# Designing a minibinder against a UspA domain-containing protein

The target is a UspA domain-containing protein from unclassified Candidatus Bathyarchaeota, possibly just one domain of it.

Target sequence: MYLDRSVFLRSNILIAIDGSEIGWKALNWAFKFAKSMGSDIVIIHVAPPGFTIKQVVNATCEAPISIVPEPPECVKERILKVLEVLEEARRRAEEVGLKVDFVLRHGDPSREIVKETSKGYSLVIIGHRGFSKHRFGLGSIAEKIVREAQCSVFVVK

Starting binder: MKLSFRFKGFNFEIEGTKEGDKFKFKLKIDNGDGEEEEFEVVSKNLEKAEAFASLLIALYLSQ

Predicted starting complex, target first:
């Protein structure tokens, strides 16, 4: 089988991860695609609504007064989960010798990922679902990305 | 369009459809021991959809 690399134009590959098993499987395929294409990888993770990147960075926060309360325990747990996902992705990239960039967004995953696809990516790679228990076809997040992404979409099922 | 073939011990099923302005290739790859993996490639550009689907097949066979 023969592949003409000129079709890909050496654009970046976007890979969305959420910490699920299918998300990690999709990341492994993203590594294979990137190596074959000579492309760079941008890993996007969309953190749950209800905290900002400032909250993640300020987890050891120097909040000077009672007006900025300590984050609730559930927010701290979410921050730690985000950091664990990003660190695991970084470790996997190192294992395969790839330099990757990270994009952390917050809000609705499908909306944020679709917005990111408008930034000149050749391909976005996603799992067919995240932690959802839907058994038929694509999960709602993946379905919206397939419908609305501004680049080609590769779905790992 | 639907294509089925066997190569190097794997069964490949590839189904191509057009949905609106997008070309979709569904790929099922079965190694004959009951394990089946499924993938989808979607693009507004048919050449890109075909290229990414072909790349998947090449990468799968090189494992």
């Amino acid at each position: 089988m023969y592949l003409d690399r000129s079709v890909f134009l050496r654009s970046n590959i976007l890979i969305a991860i959420d910490g699920s098993e299918i998300g990690w499987k999709a990341l492994n395929w993203a590594f294979k695609f990137a190596k074959s294409m000579g492309s760079d990888i941008v890993i996007i993770h969309v953190a749950p609504p209800g905290f900002t990147i400032k909250q993640v960075v300020n987890a050891t926060c120097e909040a000077p007064i009672s007006i900025v309360p300590e984050p609730p325990e559930c927010v701290k747990e979410r921050i730690l989960k985000v950091l664990e996902v990003l660190e695991e992705a970084r470790r996997r990239a190192e294992e395969v010798g790839l330099k990757v960039d990270f994009v952390l967004r917050h809000g609705d995953p499908s909306r944020e990922i679709v917005k990111e696809t408008s930034k000149g990516y050749s391909l976005v790679i996603i799992g067919h679902r995240g932690f959802s228990k839907h058994r038929f076809g694509l999960g709602s997040i993946a379905e919206k990305i397939v419908r609305e992404a501004q680049c080609s979409v590769f779905v790992v099922k | 369009m639907k294509l089925s073939f066997r190569f190097k011990g794997f069964n490949f099923e590839i189904e191509g459809t057009k949905e609106g302005d997008k070309f979709k290739f569904k790929l099922k790859i079965d190694n004959g021991d009951g394990e089946e993996e499924e993938f989808e490639v979607v693009s507004k550009n048919l050449e890109k959809a075909e290229a990414f689907a072909s790349l998947l097949i090449a990468l799968y066979l090189s494992q």

All structures and binding changes described here come from computer prediction, not from laboratory measurement.

## The binder's helix and fourth strand

Given K48→R and A51→L in the binder's helix, the model expects greatly diminished binding. In the starting design, K48 only grazes target V7 and S152, while A51 rests against target F8. The variant cannot be placed reliably on the target, so there are no new contacts to read. Leucine may be too bulky for the space beside F8, but either substitution could be responsible. The starting design remains the running best.

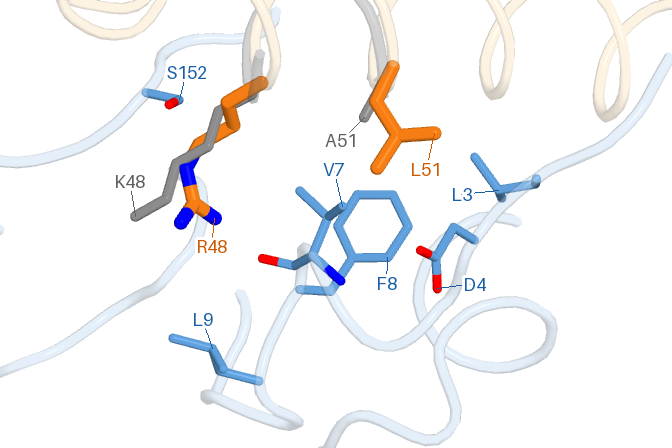
A51→L and K48→R, overlaid on the starting pose near target V7, F8 and S152, with old side chains gray, new ones orange and target residues blue. Each close-up shows one of several predicted models, with close polar atoms joined by dashes; only those that persist from model to model count as bonds in the text.

The sequence containing E40→A and A58→L is predicted to bind more loosely. Binder E40, in the fourth strand, lies against target V155 and hydrogen-bonds to it backbone to backbone. Alanine keeps both interactions, as a backbone bond needs no particular side chain. In the helix, position 58 goes from no regular contact to a faint touch on target L3. These contacts do not explain the decline, and the pair is dropped.

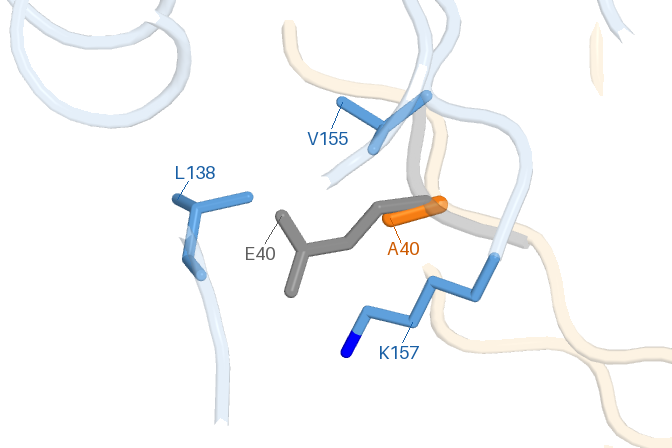
E40→A beside target L138, V155 and K157.

The binder next receives E38→H, A51→L, F52→Y and L55→I, and the predicted outcome is a steep decline. Binder E38 shares a backbone hydrogen bond with target K157. In the helix, F52 nestles among target F8, F33, M37, L123 and S152, and L55 meets F33 and M37. The variant has no dependable docked position. A hydroxyl in this largely oily patch could be costly, as could a β-branched residue in the helix, but A51→L is also present again.

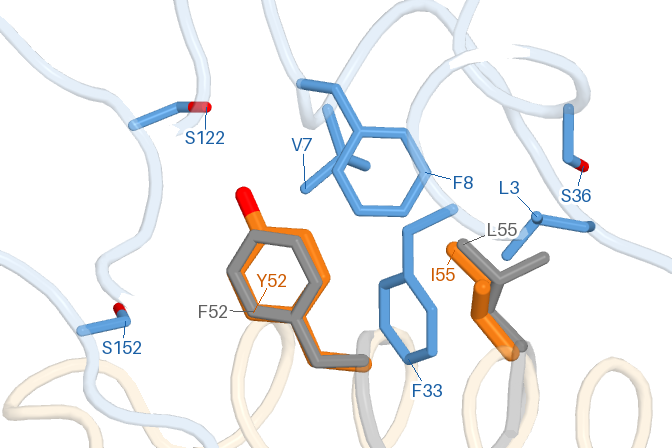
F52→Y and L55→I, overlaid on the starting pose near target F8, F33 and S152.

For the variant with E47→L, F52→I, I57→M and A58→Y, predicted affinity is far lower than that of the running best. Again the model finds no convincing complex. Of these helix positions, only F52 had a consistent hold on the target, which makes the loss of its broad, flat ring the natural suspect. The other substitutions could still have disturbed the binder's own fold.

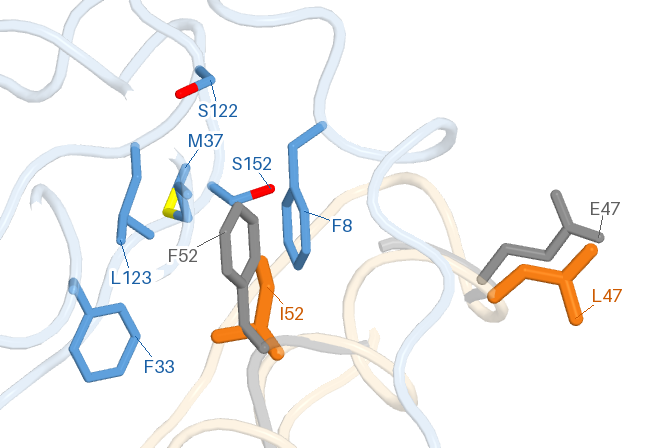
F52→I and E47→L, overlaid on the starting pose near target F33, M37 and L123.

## Side chains along the helix and the sheet edge

Given K48→Y alone, the model expects much weaker binding. The binder's lysine merely brushes target V7 and S152, yet with tyrosine there the complex loses any reliable arrangement. Perhaps this spot suits lysine's particular combination of slenderness, flexibility and charge. A residue with little visible contact is not necessarily free to change.

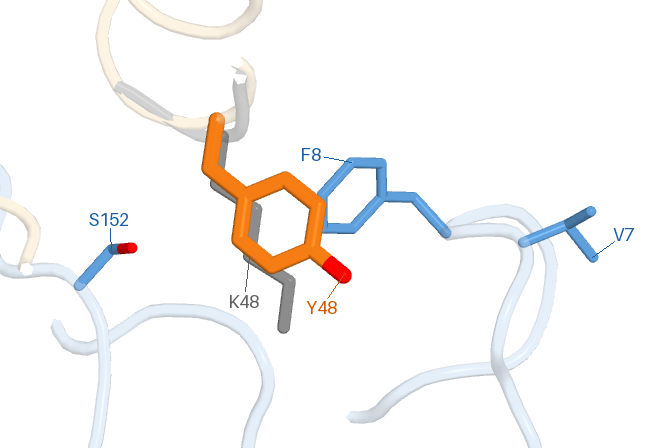
K48→Y near target V7, F8 and S152.

The sequence containing E40→Q is predicted to bind about as tightly as the running best. Glutamine keeps glutamate's length, its backbone hydrogen bond with target V155 and its contact with that residue. The negative charge therefore seems dispensable at this stage. With nothing gained, E40 stays.

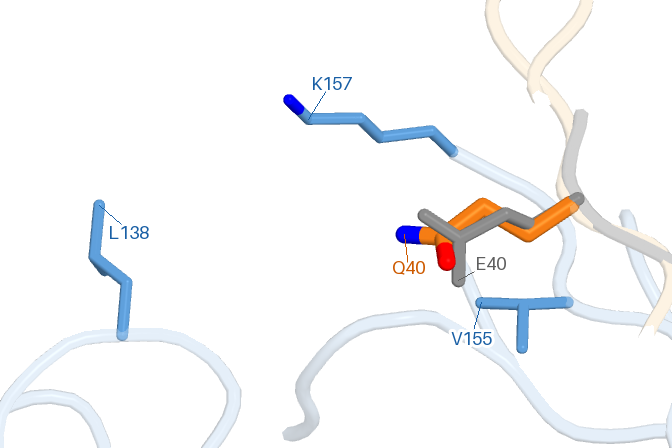
E40→Q beside target L138, V155 and K157.

With A51→W and I57→A introduced into the helix, the predicted result is a large decline. Binder A51 had been touching target F8, and I57 had no regular partner on the target. No trustworthy complex emerges. Every variant that enlarges position 51 has now fared badly, which suggests a tight space, although shrinking I57 might also weaken the binder's core.

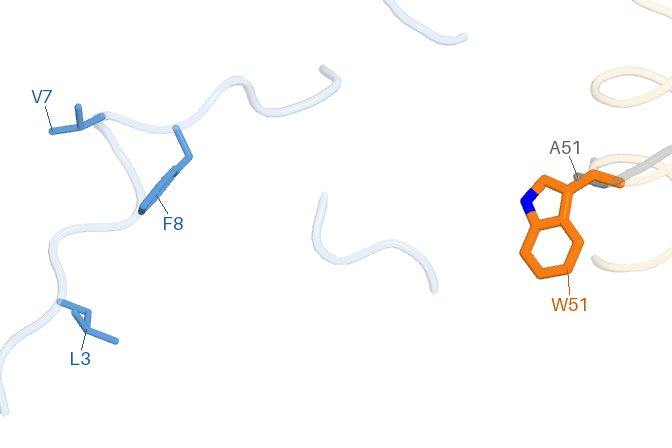
A51→W near target L3, V7 and F8.

The variant S54→K has far higher predicted affinity than the running best. Neither serine nor lysine at this helix position maintains contact with the target, so the contacts offer no explanation. Lysine generally favors helices more than serine does, and it may steady the helix that presents F52, L55 and L56, but that is an inference. S54→K is carried forward in the new running best.

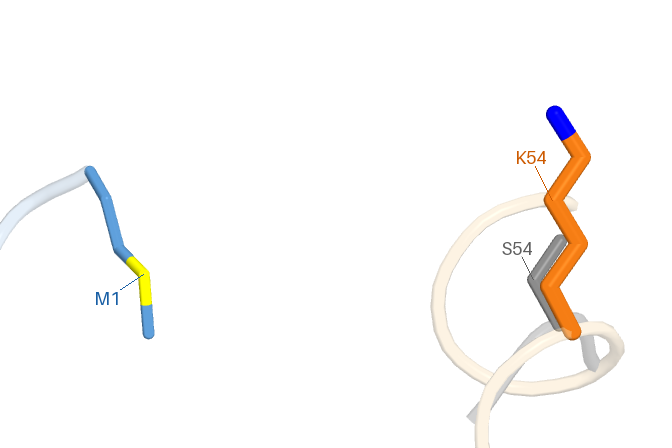
S54→K with target M1.

Given F52→W, L55→Y, L56→A and L59→F, the model expects diminished binding. These substitutions remodel the helix's hydrophobic face. Binder W52 adds target F8, F33 and S122 but leaves S152. Y55 trades target F33 for L3 and F8, F59 trades target K32 for S36 and M37, and A56 still meets target W29 and F154.

Meanwhile the binder's strands lose ground. K22 gives up its hydrogen bond to the backbone of target V146, F39 leaves target V156, and K26 comes near the like-charged target K157. The larger rings may shift the binder enough to spoil the fit elsewhere, and the set is discarded.

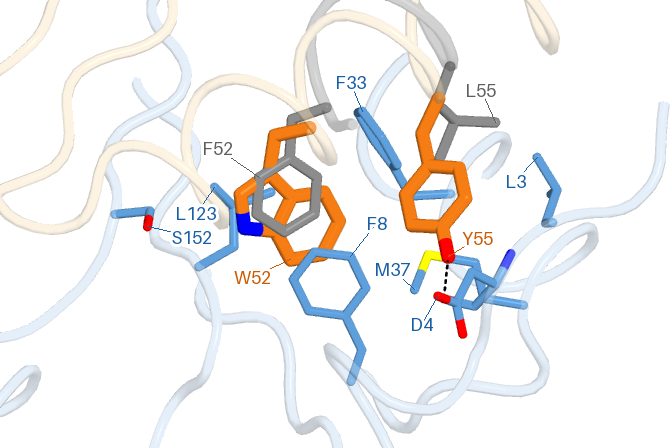
F52→W and L55→Y among target L3, F8, F33, M37 and L123.

The sequence containing F39→V, E40→A, S43→L and L56→Y is predicted to bind much more loosely. In the running best, binder F39 covers target W29, F154 and V156, and L56 shares W29 and F154. Binder E40 lies along target V155 and K157, while S43 hydrogen-bonds to target S152. The model cannot settle on a placement for the variant. Shrinking a central ring, enlarging its neighbor and removing a hydroxyl are all plausible costs that cannot be separated here.

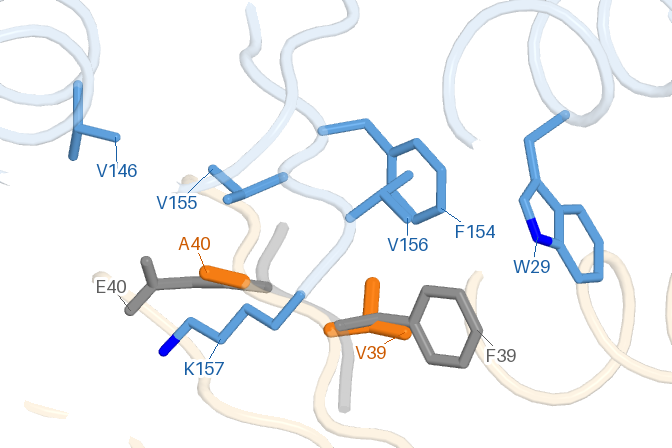
E40→A and F39→V, overlaid on the running best near target W29, F154, V155 and V156.

## The strands and the rim of the interface

The substitutions F39→Y and Q63→V bring a decline in predicted binding. Tyrosine retains the contacts with target W29, F154 and V156. At the binder's tail, however, valine loses glutamine's hydrogen bond to target K32 and its contact with W29. The salt bridge from binder E37 to target K25 also disappears, as does the contact of binder V41 with target F154. These losses may outweigh small gains elsewhere, and neither substitution is kept.

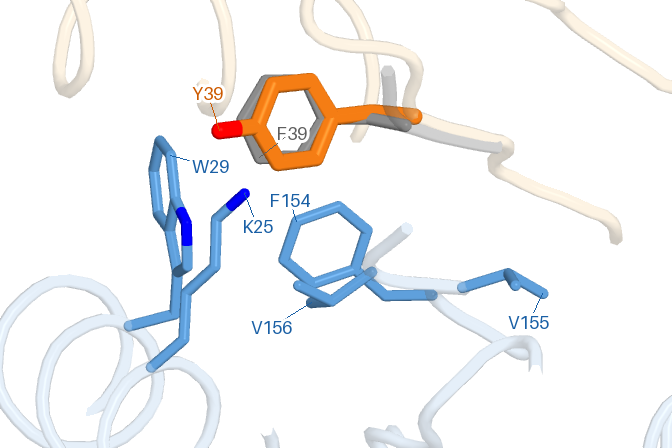
F39→Y beside target K25, W29, F154 and V156.

For the variant with K24→R and E37→D, predicted affinity is higher than that of the running best. In the binder's third strand, K24 had no lasting contact, whereas arginine just reaches target L138 and V146. In the fourth, aspartate preserves the salt bridge to target K25 with a shorter, less flexible side chain. Either could help, and both enter the running best.

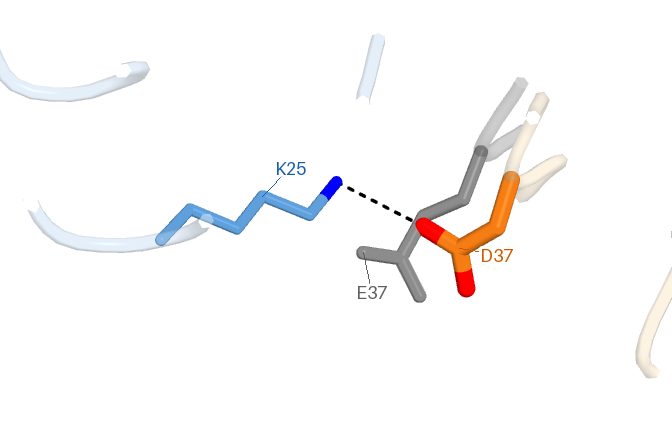
E37→D beside target K25.

Given K48→I and F52→W, the model expects sharply diminished binding. Isoleucine skims target S152 just as lysine did. Tryptophan keeps all of phenylalanine's partners, adds target S122 and forms a hydrogen bond to S152. The contacts look richer and so do not account for the result. Losing K48 is a plausible cause, given the earlier K48→Y variant, but tryptophan is not cleared.

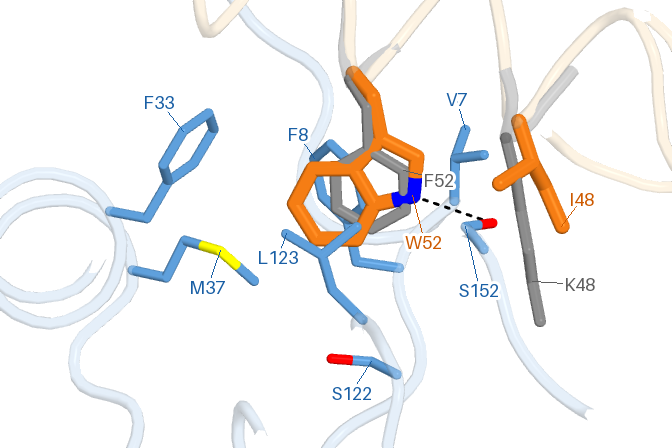
F52→W and K48→I among target F8, F33, S122, L123 and S152.

The sequence containing E40→D is predicted to bind far more loosely. In this running best, binder E40 forms a salt bridge with target K157 as well as its backbone bond with V155, and aspartate keeps both. The one new feature is that binder K26 sits close to target K157. Repulsion between the lysines may contribute in this setting, though it is a thin explanation for so large a drop. E40 is retained.

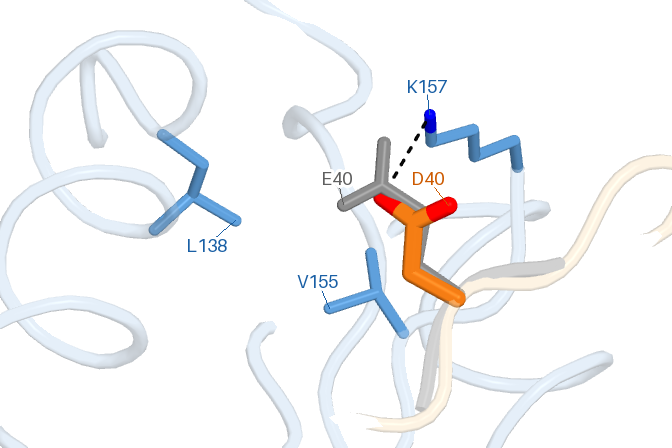
E40→D beside target L138, V155 and K157.

Now the binder takes K22→L, F25→L, E40→D and V41→M together, and the predicted outcome is an improvement. Binder K22 had hydrogen-bonded to the backbone of target V146 and R147, whereas leucine makes a hydrophobic contact with V146. Binder position 25 stays off the interface, M41 takes over valine's contact with target F154, and D40 keeps glutamate's interactions. Target F33 now meets binder L56 instead of F52.

The approach of binder K26 to target K157 does not appear this time. The effect of E40→D thus seems to depend on its surroundings, or is outweighed by its companions. All four substitutions join the running best, with no way to credit any one.

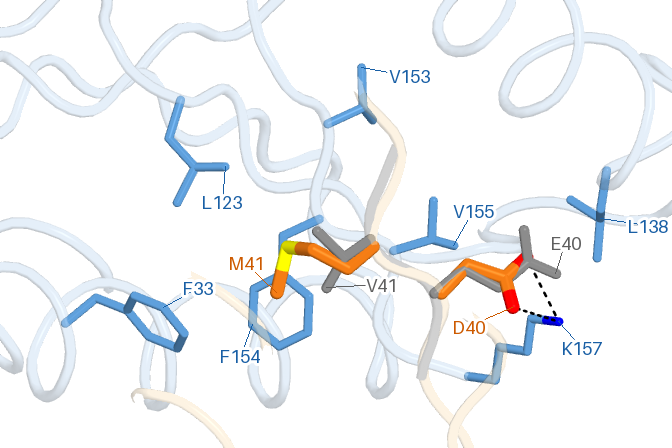
E40→D and V41→M near target F33, F154, V155 and K157.

## The hydrophobic center and the outer surface

The variant with D37→E, F52→W, L59→F and Y60→F has lower predicted affinity than the running best. Binder W52 and F59 spread over more of the target, and F60 still meets target W29. But E37 only skirts target K25, with no salt bridge, while binder Q63 loses its hydrogen bond to target K32 and L56 leaves target F33. Once more, extra bulk on the helix may cost interactions around it.

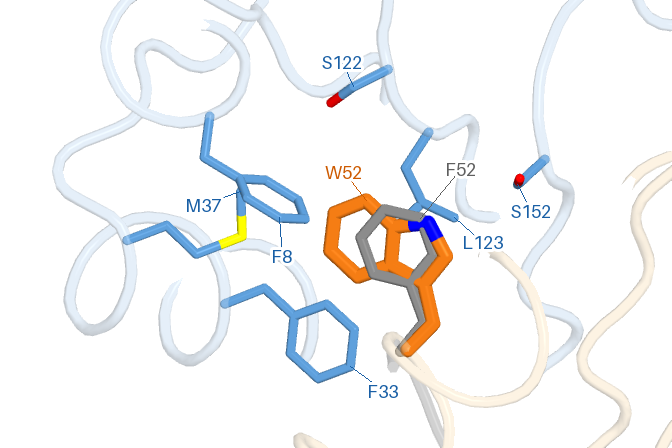
F52→W among target F8, F33, M37, S122 and L123.

Given F39→Y, D40→Q, V42→A and F52→H, the model expects weaker binding. Histidine keeps phenylalanine's partners and adds a hydrogen bond to target S152, but the binder's fourth strand loses much of its hold. Y39 leaves target V156, Q40 cannot form the salt bridge to target K157, and A42 no longer reaches target V146. Binder D37 also loses its salt bridge, and E38 its backbone bond. The added hydrogen bond apparently does not compensate.

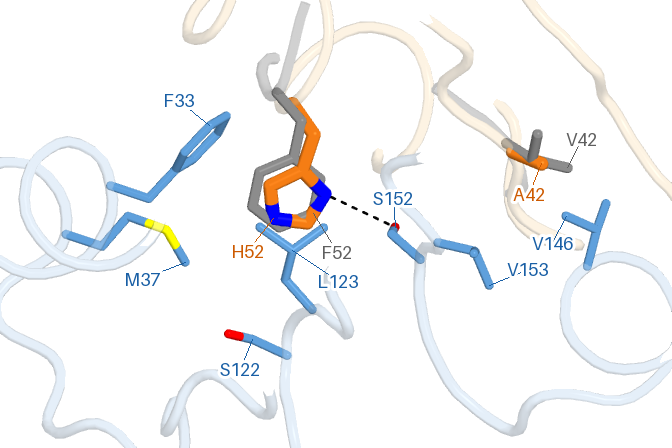
F52→H and V42→A near target M37, L123, V146 and S152.

The sequence containing E13→L and D33→S is predicted to bind with essentially unchanged tightness. Binder position 13 lies in the second strand and position 33 in a loop, and neither engages the target before or after. Their charges seem to matter little, and the running best stands.

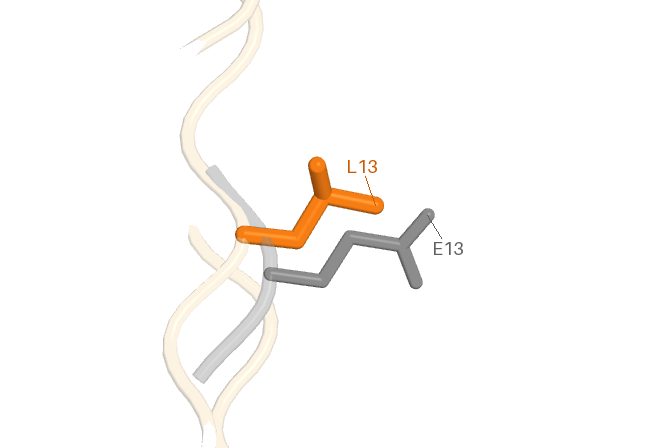
E13→L, with no target residue close enough to be drawn.

## What this target wants from a binder

The best design overall carries K22→L, K24→R, F25→L, E37→D, E40→D, V41→M and S54→K. Its modelled interface is confident, and its predicted binding is far better than that of the starting design.

Final binder: MKLSFRFKGFNFEIEGTKEGDLFRLKLKIDNGDGEEDEFDMVSKNLEKAEAFAKLLIALYLSQ

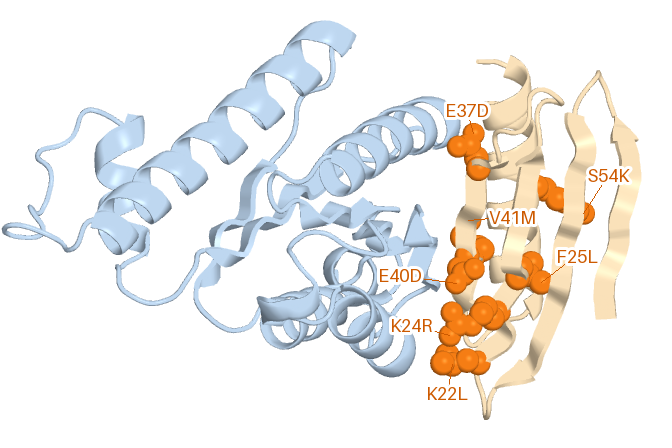
The final complex, with the target pale blue, the binder pale orange and side chains that differ from the start as orange spheres.

The predictions favor a binder strand that extends the target's sheet, with backbone bonds from positions 38, 40 and 42 to target K157, V155 and V153. Hydrophobic side chains accompany this pairing: binder F39 against target W29, F154 and V156, M41 against F154, and V42 and L22 against V146.

On the helix, they favor phenylalanine at 52, leucines at 55, 56 and 59, and tyrosine at 60, together covering target W29, F33, M37, L123 and F154. Lysine is preferred at both 48 and 54, despite little or no contact.

Around the edge, the favored design pairs complementary groups. Binder D37, D40 and R24 form salt bridges with target K25, K157 and E143, respectively, while binder S43 and Q63 hydrogen-bond to target S152 and K32.

The predictions argue against replacing binder K48, enlarging A51, swapping F39 or F52, and crowding the helix with larger rings, although most of these changes were tested only in combination. They also discourage making E40→D on its own, since it belongs to a gain only alongside other strand substitutions.